Side-chain changes in a nanobody against a BrnT family toxin

We begin with a nanobody of 123 residues, modelled with all three of its CDR loops resting against a BrnT family toxin.

The nanobody's starting sequence is: EVQLVESGGGVVQPGGSLRLSCAASGFTSIIDVMYWYRQAAGIERELIASIFFPSVKYYVDSVKGRFTISRDNSENTMYLQMNSLRAEDTGLYYCASKRFGFPSVGANGNIYWGQGTLVTVSS

The target's sequence is: MLDGQGFVWDSDKASRNASQHGVSFEQAREAFLDPLARYEDASPQEEARQACIGLTIEYRLLYVVHVIREGDVLRLISARLAEPAERRRYEND

Predicted structure:
Amino acid sequence: MLDGQGFVWDSDKASRNASQHGVSFEQAREAFLDPLARYEDASPQEEARQACIGLTIEYRLLYVVHVIREGDVLRLISARLAEPAERRRYEND
Amino acid sequence: EVQLVESGGGVVQPGGSLRLSCAASGFTSIIDVMYWYRQAAGIERELIASIFFPSVKYYVDSVKGRFTISRDNSENTMYLQMNSLRAEDTGLYYCASKRFGFPSVGANGNIYWGQGTLVTVSS
């Protein structure tokens, strides 16, 4: 857990995510500040995952998969730029 | 049901300071995002500061370095410390909270609003 800041993530996953998608988990936290952020179910099976579609401070529209853990911490799973369909859902809501 | 109540507004001279408070009742998750907006007469309400956990904050350029957003989750209260106030900071200040994790409905879905507290900066 980073500095009692309410976020947690696996450092290896963060590194792979940055290599694969060009998005750091530090930057991904900013998407949650967006008052217009959209939340969608991202649970493929039994795992209770959600996705946040939100703009960072630098106006990158991200798709951020996460899980709420016990103790009210947010575990980041993956983060990438939103795809065109996801951007349309964000813009049309 | 979440209710937000602002306090701390008042009349102050330019260069002065005020500290606004936003008390939340009907407690939501500590991971909810909280915001300060302001509205001057005849202008649309504008976002001026945001906070998600202590680690992620945003300020609009016009208030950076003068305003500080903070929150005390043990008291379920958010604050806005406003220093070096200017006449253009005059307006009605609102707190808002976005409920985390639910699908948005419209542009402002799952957002709770306070009723506002008036700040007047005049000589």

Every structure and effect here comes from a computer prediction of the interface, not from measurement. Residues are numbered sequentially along each chain, not by an antibody scheme.

In the nanobody's CDR1, Ile30 and Ile31 lie against target Asp72, Val33 meets target Leu33, and Tyr35 hydrogen bonds to that leucine's backbone. In CDR2, Phe52 sits among the target's Phe7, Phe32, Leu33 and Leu74, flanked by binder Phe53 and Val56. In CDR3, Lys98 hydrogen bonds to the target backbone at Pro35 and Ala37, while Phe100 rests on the target's Phe32, Tyr39, Ile68 and Leu74. Each variant is made from the running best and compared with it.

Our first mutation is I31L, in CDR1, and it outperforms the starting design in silico. Isoleucine touches only target Asp72, whereas leucine also reaches Ile68 and Leu74. Moving the side chain's branch outward probably suits these hydrophobic strand residues. Although binder Phe53 loses touch with target Gln5, this becomes the running best.

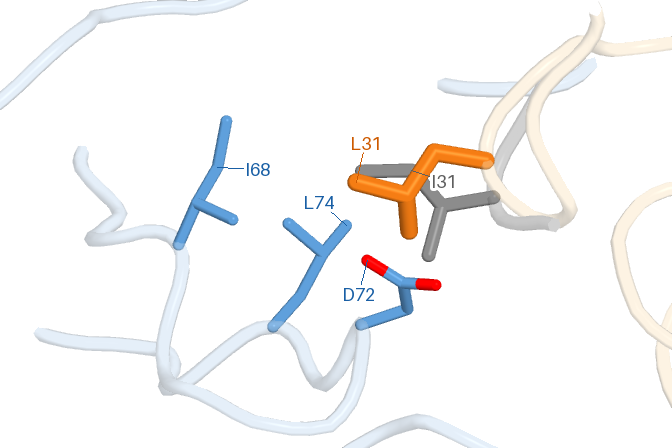
I31L is shown with the old side chain in gray, the new one in orange, and target Ile68, Asp72 and Leu74 in blue. These views use one predicted model apiece and draw its polar contacts as dashes; a bond that most other predictions lack is treated as absent in the text.

Next comes F102A, in CDR3, which underperforms by a wide margin. The phenylalanine only grazes target Tyr39, yet with alanine the nanobody cannot be placed reliably. So faint a contact does not explain so large a loss.

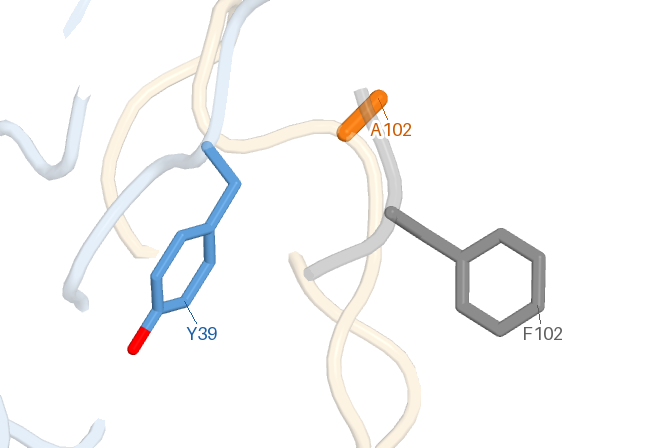
F102A is laid onto the earlier design's pose beside target Tyr39.

With F52N, in CDR2, the design underperforms severely. The ring lies among target Phe7, Phe32 and Leu74, and the asparagine variant has no dependable predicted position. A small polar amide is presumably a poor substitute on this hydrophobic patch.

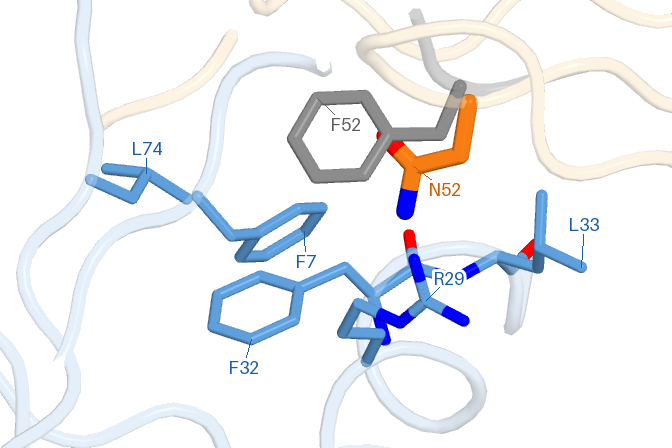
F52N is overlaid on the earlier pose with target Phe7, Arg29, Phe32, Leu33 and Leu74.

Now take S50R and S55R together, a pair that greatly underperforms the running best. Binder Ser50 touches target Leu33, and Ser55 hydrogen bonds to the backbone of target Gln5. With the arginines, the arrangement of the complex becomes uncertain. Their bulk or charge may be responsible, but we cannot separate the two mutations.

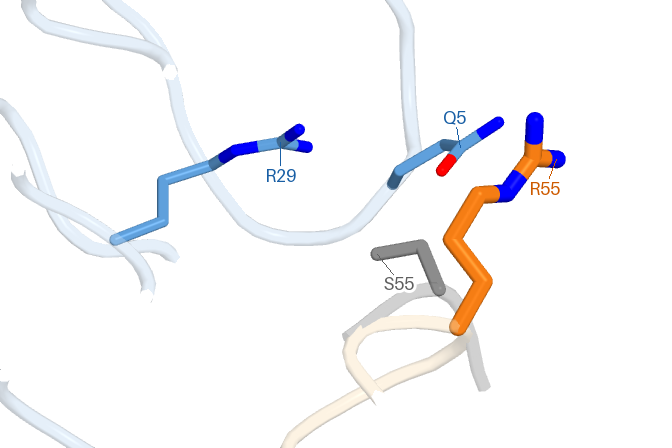
S55R is superimposed on the earlier pose near target Gln5 and Arg29.

The K57I variant, also in CDR2, outperforms the running best in silico. Lysine and isoleucine alike merely brush target Leu33 and Ile57, so the contacts offer no clear reason. We carry the mutation forward alongside I31L.

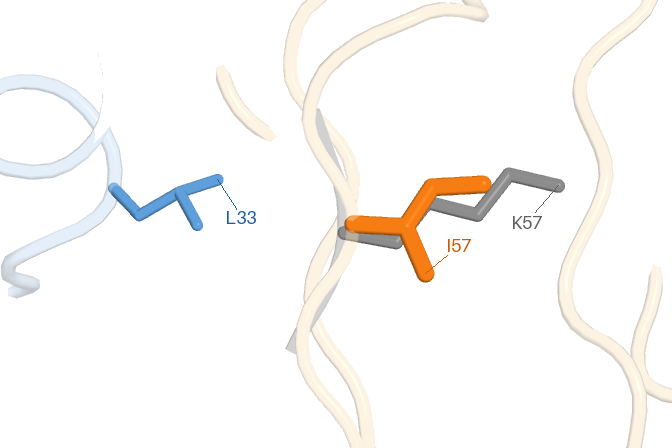
K57I appears beside target Leu33.

Turning to CDR3, K98L underperforms. Lysine lies along target Pro35 and Ala37 and hydrogen bonds to the backbone of both. Leucine keeps the proline contact, but its side chain has no donor to offer this loop's carbonyls, which likely accounts for the drop. Binder Leu31 also parts from target Leu74.

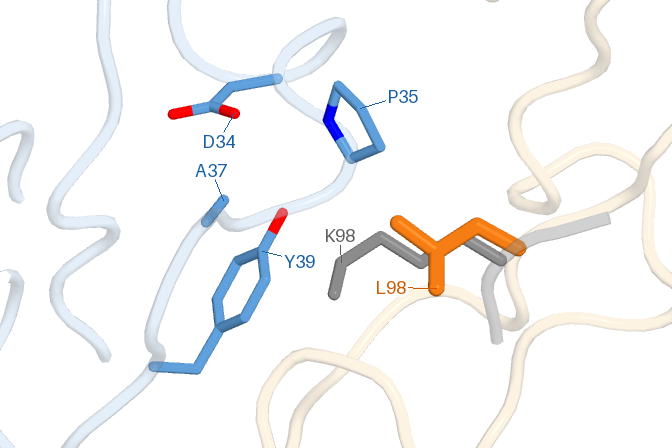
K98L is shown with target Asp34, Pro35, Ala37 and Tyr39.

F102L comes out about level with the running best. In that design, binder Phe102 now rests on target Glu40, Asp41 and Gln50, with a hydrogen bond from its backbone to Gln50. Leucine only skims target Tyr39, and binder Leu31 leaves target Leu74. The backbone of binder Gly101 takes up a bond to Gln50, however, which may compensate. We keep phenylalanine.

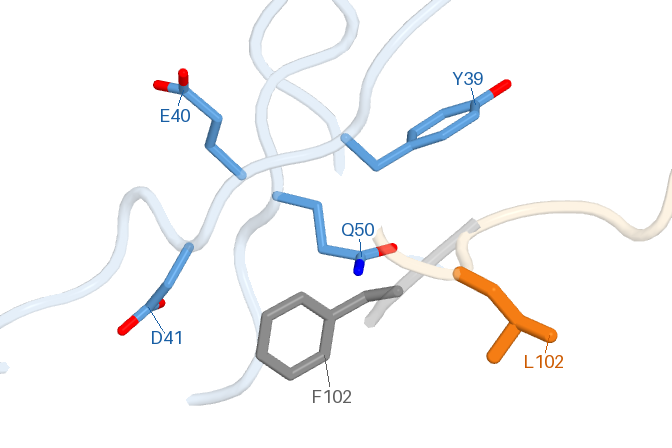
F102L is drawn with target Tyr39, Glu40, Asp41 and Gln50.

Back in CDR2, V56W underperforms heavily. Valine sits against Arg29 and Leu33 on a target helix. Tryptophan adds target Phe7 and Glu30, plus a hydrogen bond to the Arg29 backbone. Meanwhile, binder Leu31, Phe52 and Phe53 lose target Leu74, Phe32 and Gly6, respectively. The large ring seems to make its own contacts at the expense of the surrounding fit.

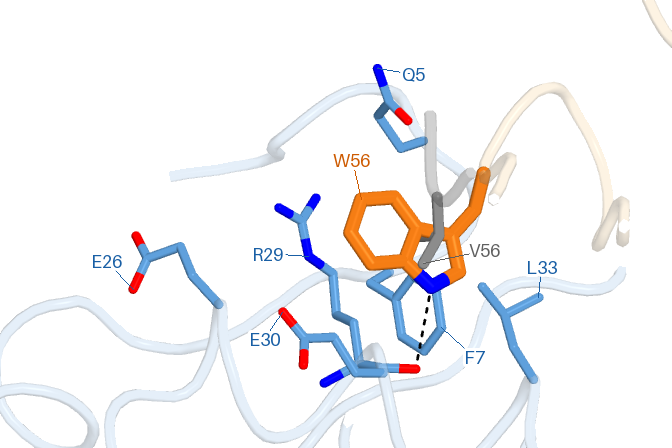
V56W appears among target Gln5, Phe7, Glu26, Arg29, Glu30 and Leu33.

One position back, S55Q underperforms the running best. Serine's hydrogen bond to the backbone of target Gln5 gives way to simple contact, suggesting that glutamine is too long to reproduce it. Binder Leu31 also loses target Leu74, and binder Phe102 no longer lies against target Gln50.

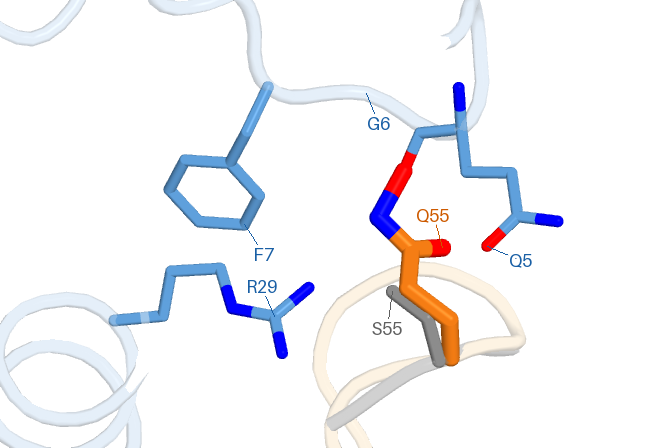
S55Q is shown near target Gln5, Gly6, Phe7 and Arg29.

Returning to CDR1, we have L31D, which underperforms by a long way. Leucine lies against target Asp72 and Leu74, while aspartate puts a negative charge close to that of Asp72. Repulsion, together with the loss of hydrophobic contact, is the likely cause.

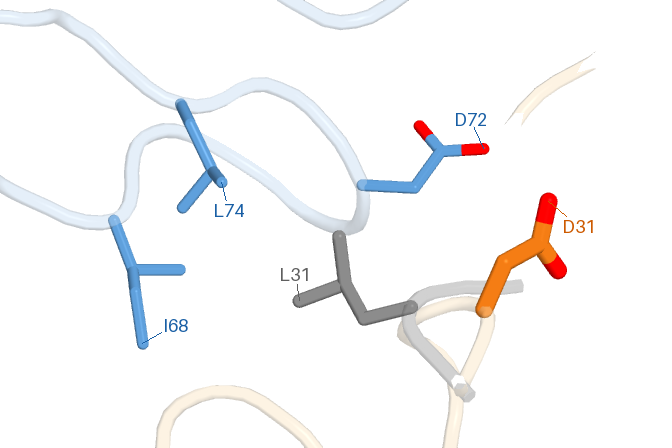
L31D is drawn beside target Ile68, Asp72 and Leu74.

In the same loop, V33K underperforms sharply in silico. Valine meets target Leu33, and with lysine no trustworthy complex emerges. A long, charged side chain probably fits badly where a compact hydrophobic one faces the helix.

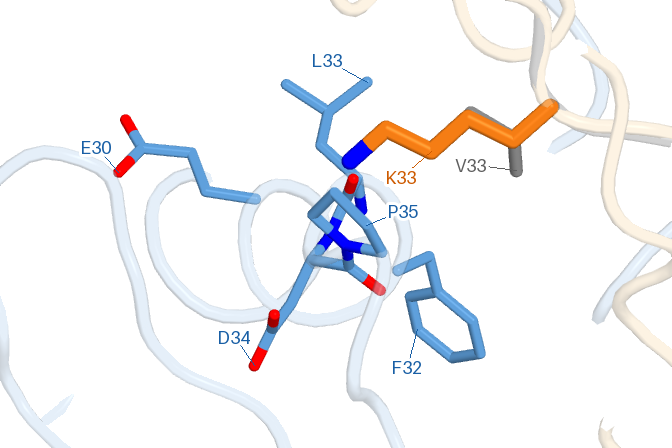
V33K is laid onto the earlier pose with target Glu30, Phe32, Leu33, Asp34 and Pro35.

The CDR2 mutation P54S outperforms the running best. Proline scarcely reaches target Gln5, and serine has no consistent target partner, but binder Ser50 gains contact with target Leu33. Releasing proline's backbone constraint may let the loop settle better. Ser54 joins Leu31 and Ile57 in the running best.

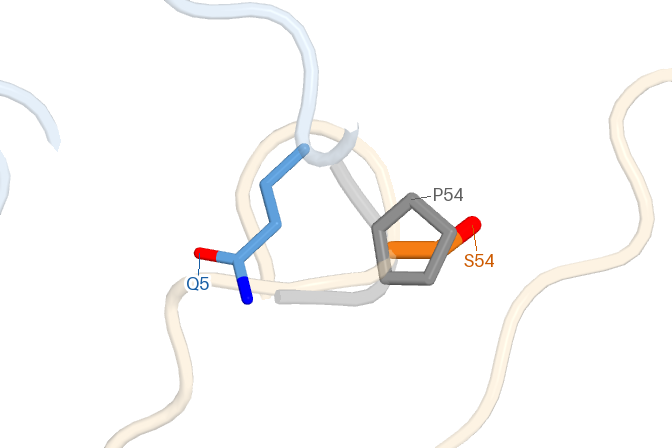
P54S appears with target Gln5.

Combining Y35V with F102M gives a variant that strongly underperforms. Valine keeps tyrosine's contact with target Pro35 but loses the hydrogen bond to the Leu33 backbone. Methionine gives up target Glu40, Asp41 and Gln50 for a glancing touch on Tyr39, while binder Phe52 gains target Leu33. Since leucine is tolerated at binder position 102, suspicion falls on the missing tyrosine, though neither mutation is tested alone.

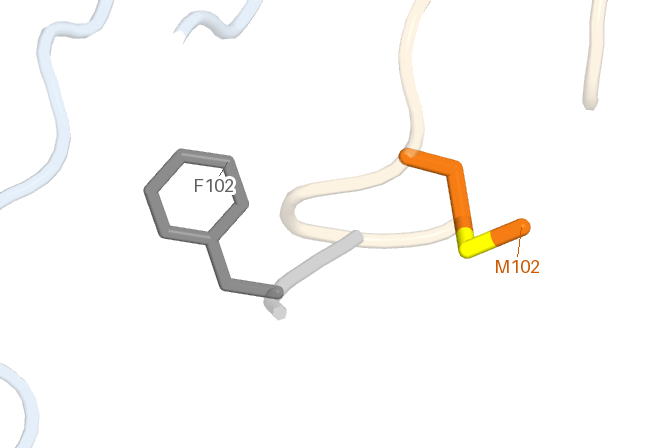
F102M is shown with the old binder laid onto the new pose and no target residue close enough to draw.

V105A, in CDR3, performs much like the running best. Neither side chain holds a steady contact with the target, which fits the lack of effect. Valine stays.

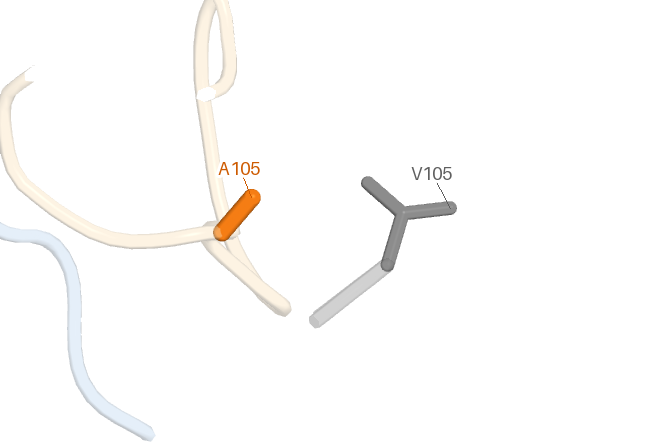
V105A appears with the old binder overlaid on the new pose and no target residue within drawing range.

When F53I is paired with F102Y, the design underperforms badly. Binder Phe53 covers target Gly6, Phe7 and Leu74, whereas isoleucine finds no lasting contact. Tyrosine at 102 only brushes target Tyr39, leaving Glu40, Asp41 and Gln50. The nanobody shifts, and its Ser50 loses target Leu33. The ring at 53 may help hold the pose, but either mutation could be responsible.

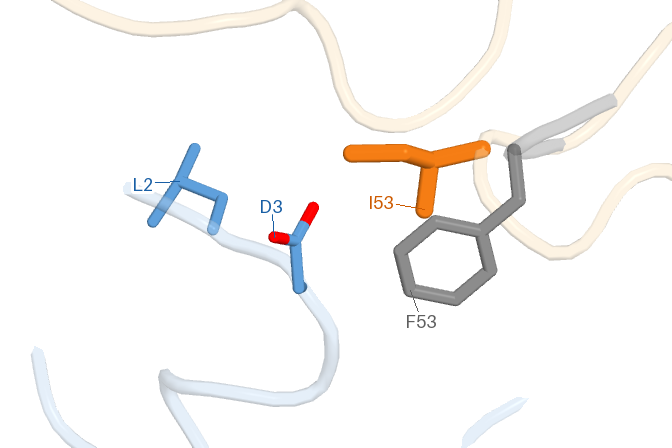
F53I is shown with target Leu2 and Asp3, with the old binder laid onto the new pose.

Now consider F100Y with S104R, both in CDR3, which together outperform the running best in silico. Tyrosine keeps target Phe32, Tyr39 and Leu74, and trades Ile68 for His66, to which it hydrogen bonds. Where binder Ser104 has no regular partner, arginine lies along target Tyr39 and Glu40, forms a salt bridge with Asp41 and hydrogen bonds to Gln50.

Nearby, binder Pro103 and Val105 gain backbone-to-backbone hydrogen bonds with target Tyr39, and Val105 meets target Glu40, although binder Lys98 loses its bond to target Pro35. The loop appears to fasten along a target strand. We cannot divide the credit, and both mutations go forward.

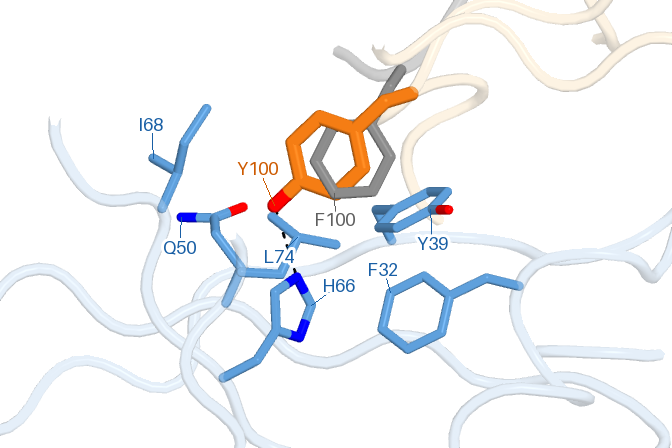
F100Y is drawn among target Phe32, Tyr39, Gln50, His66, Ile68 and Leu74.

Further along CDR3, I111P roughly matches the running best. Isoleucine hardly touches target Pro35 and proline makes no stable contact, so there seems little to lose. We retain isoleucine.

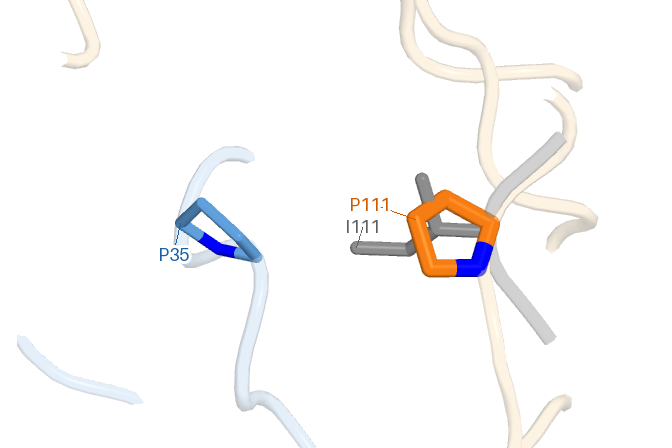
I111P appears near target Pro35.

With K98W, the variant underperforms by a large margin. Tryptophan still touches target Pro35 but lacks lysine's hydrogen bond to the Ala37 backbone. Binder Pro103 also loses its backbone bond to target Tyr39, and binder Arg104 loses its salt bridge to Asp41 and its bond to Gln50. As with leucine here, backbone bonding is lost, and the extra bulk may unsettle the loop as well.

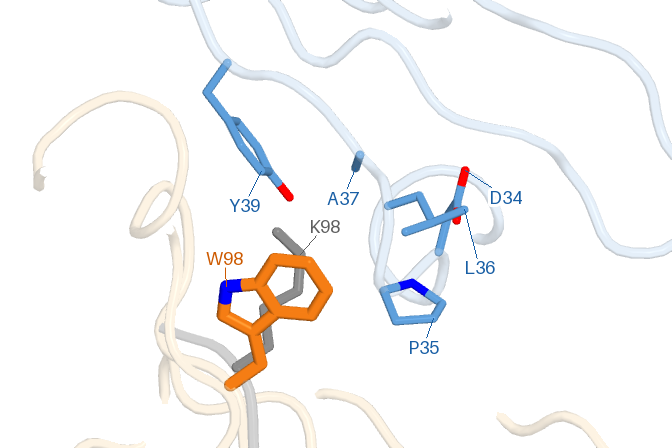
K98W is shown with target Asp34, Pro35, Leu36, Ala37 and Tyr39.

The best design overall therefore carries I31L, P54S, K57I, F100Y and S104R. It far outperforms the starting design in silico, and its interface is predicted with confidence.

Its sequence is: EVQLVESGGGVVQPGGSLRLSCAASGFTSILDVMYWYRQAAGIERELIASIFFSSVIYYVDSVKGRFTISRDNSENTMYLQMNSLRAEDTGLYYCASKRYGFPRVGANGNIYWGQGTLVTVSS

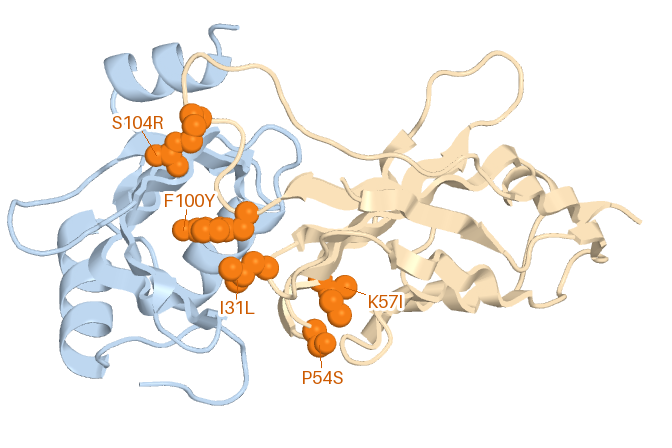
The whole final complex is shown with the target in pale blue, the binder in pale orange, and side chains that differ from the start as orange spheres.

So what does this target want from a binder? The predictions favor hydrophobic cover over its Phe7, Phe32, Leu33 and Leu74. On the binder, that means aromatic rings at 52 and probably 53, compact valines at 33 and 56, and leucine at 31.

Around that patch, they favor side chains that can hydrogen bond to the target's backbone: binder Ser55 to Gln5, Lys98 to Ala37 and, less certainly, Tyr35 to Leu33. Along the target's strands, they favor binder Tyr100 and Arg104 as a pair, with a hydroxyl for His66 and a positive charge for Asp41. Serine at binder position 54 and isoleucine at 57 help despite little direct contact, and position 102 accepts phenylalanine or leucine but fares poorly with alanine.

The predictions argue against a negative charge beside target Asp72, a charged or polar replacement at binder positions 33 or 52, arginines at 50 and 55 together, and tryptophan at 56 or 98. On this surface, a larger side chain is expected to help only if its neighbors can keep most of their own contacts.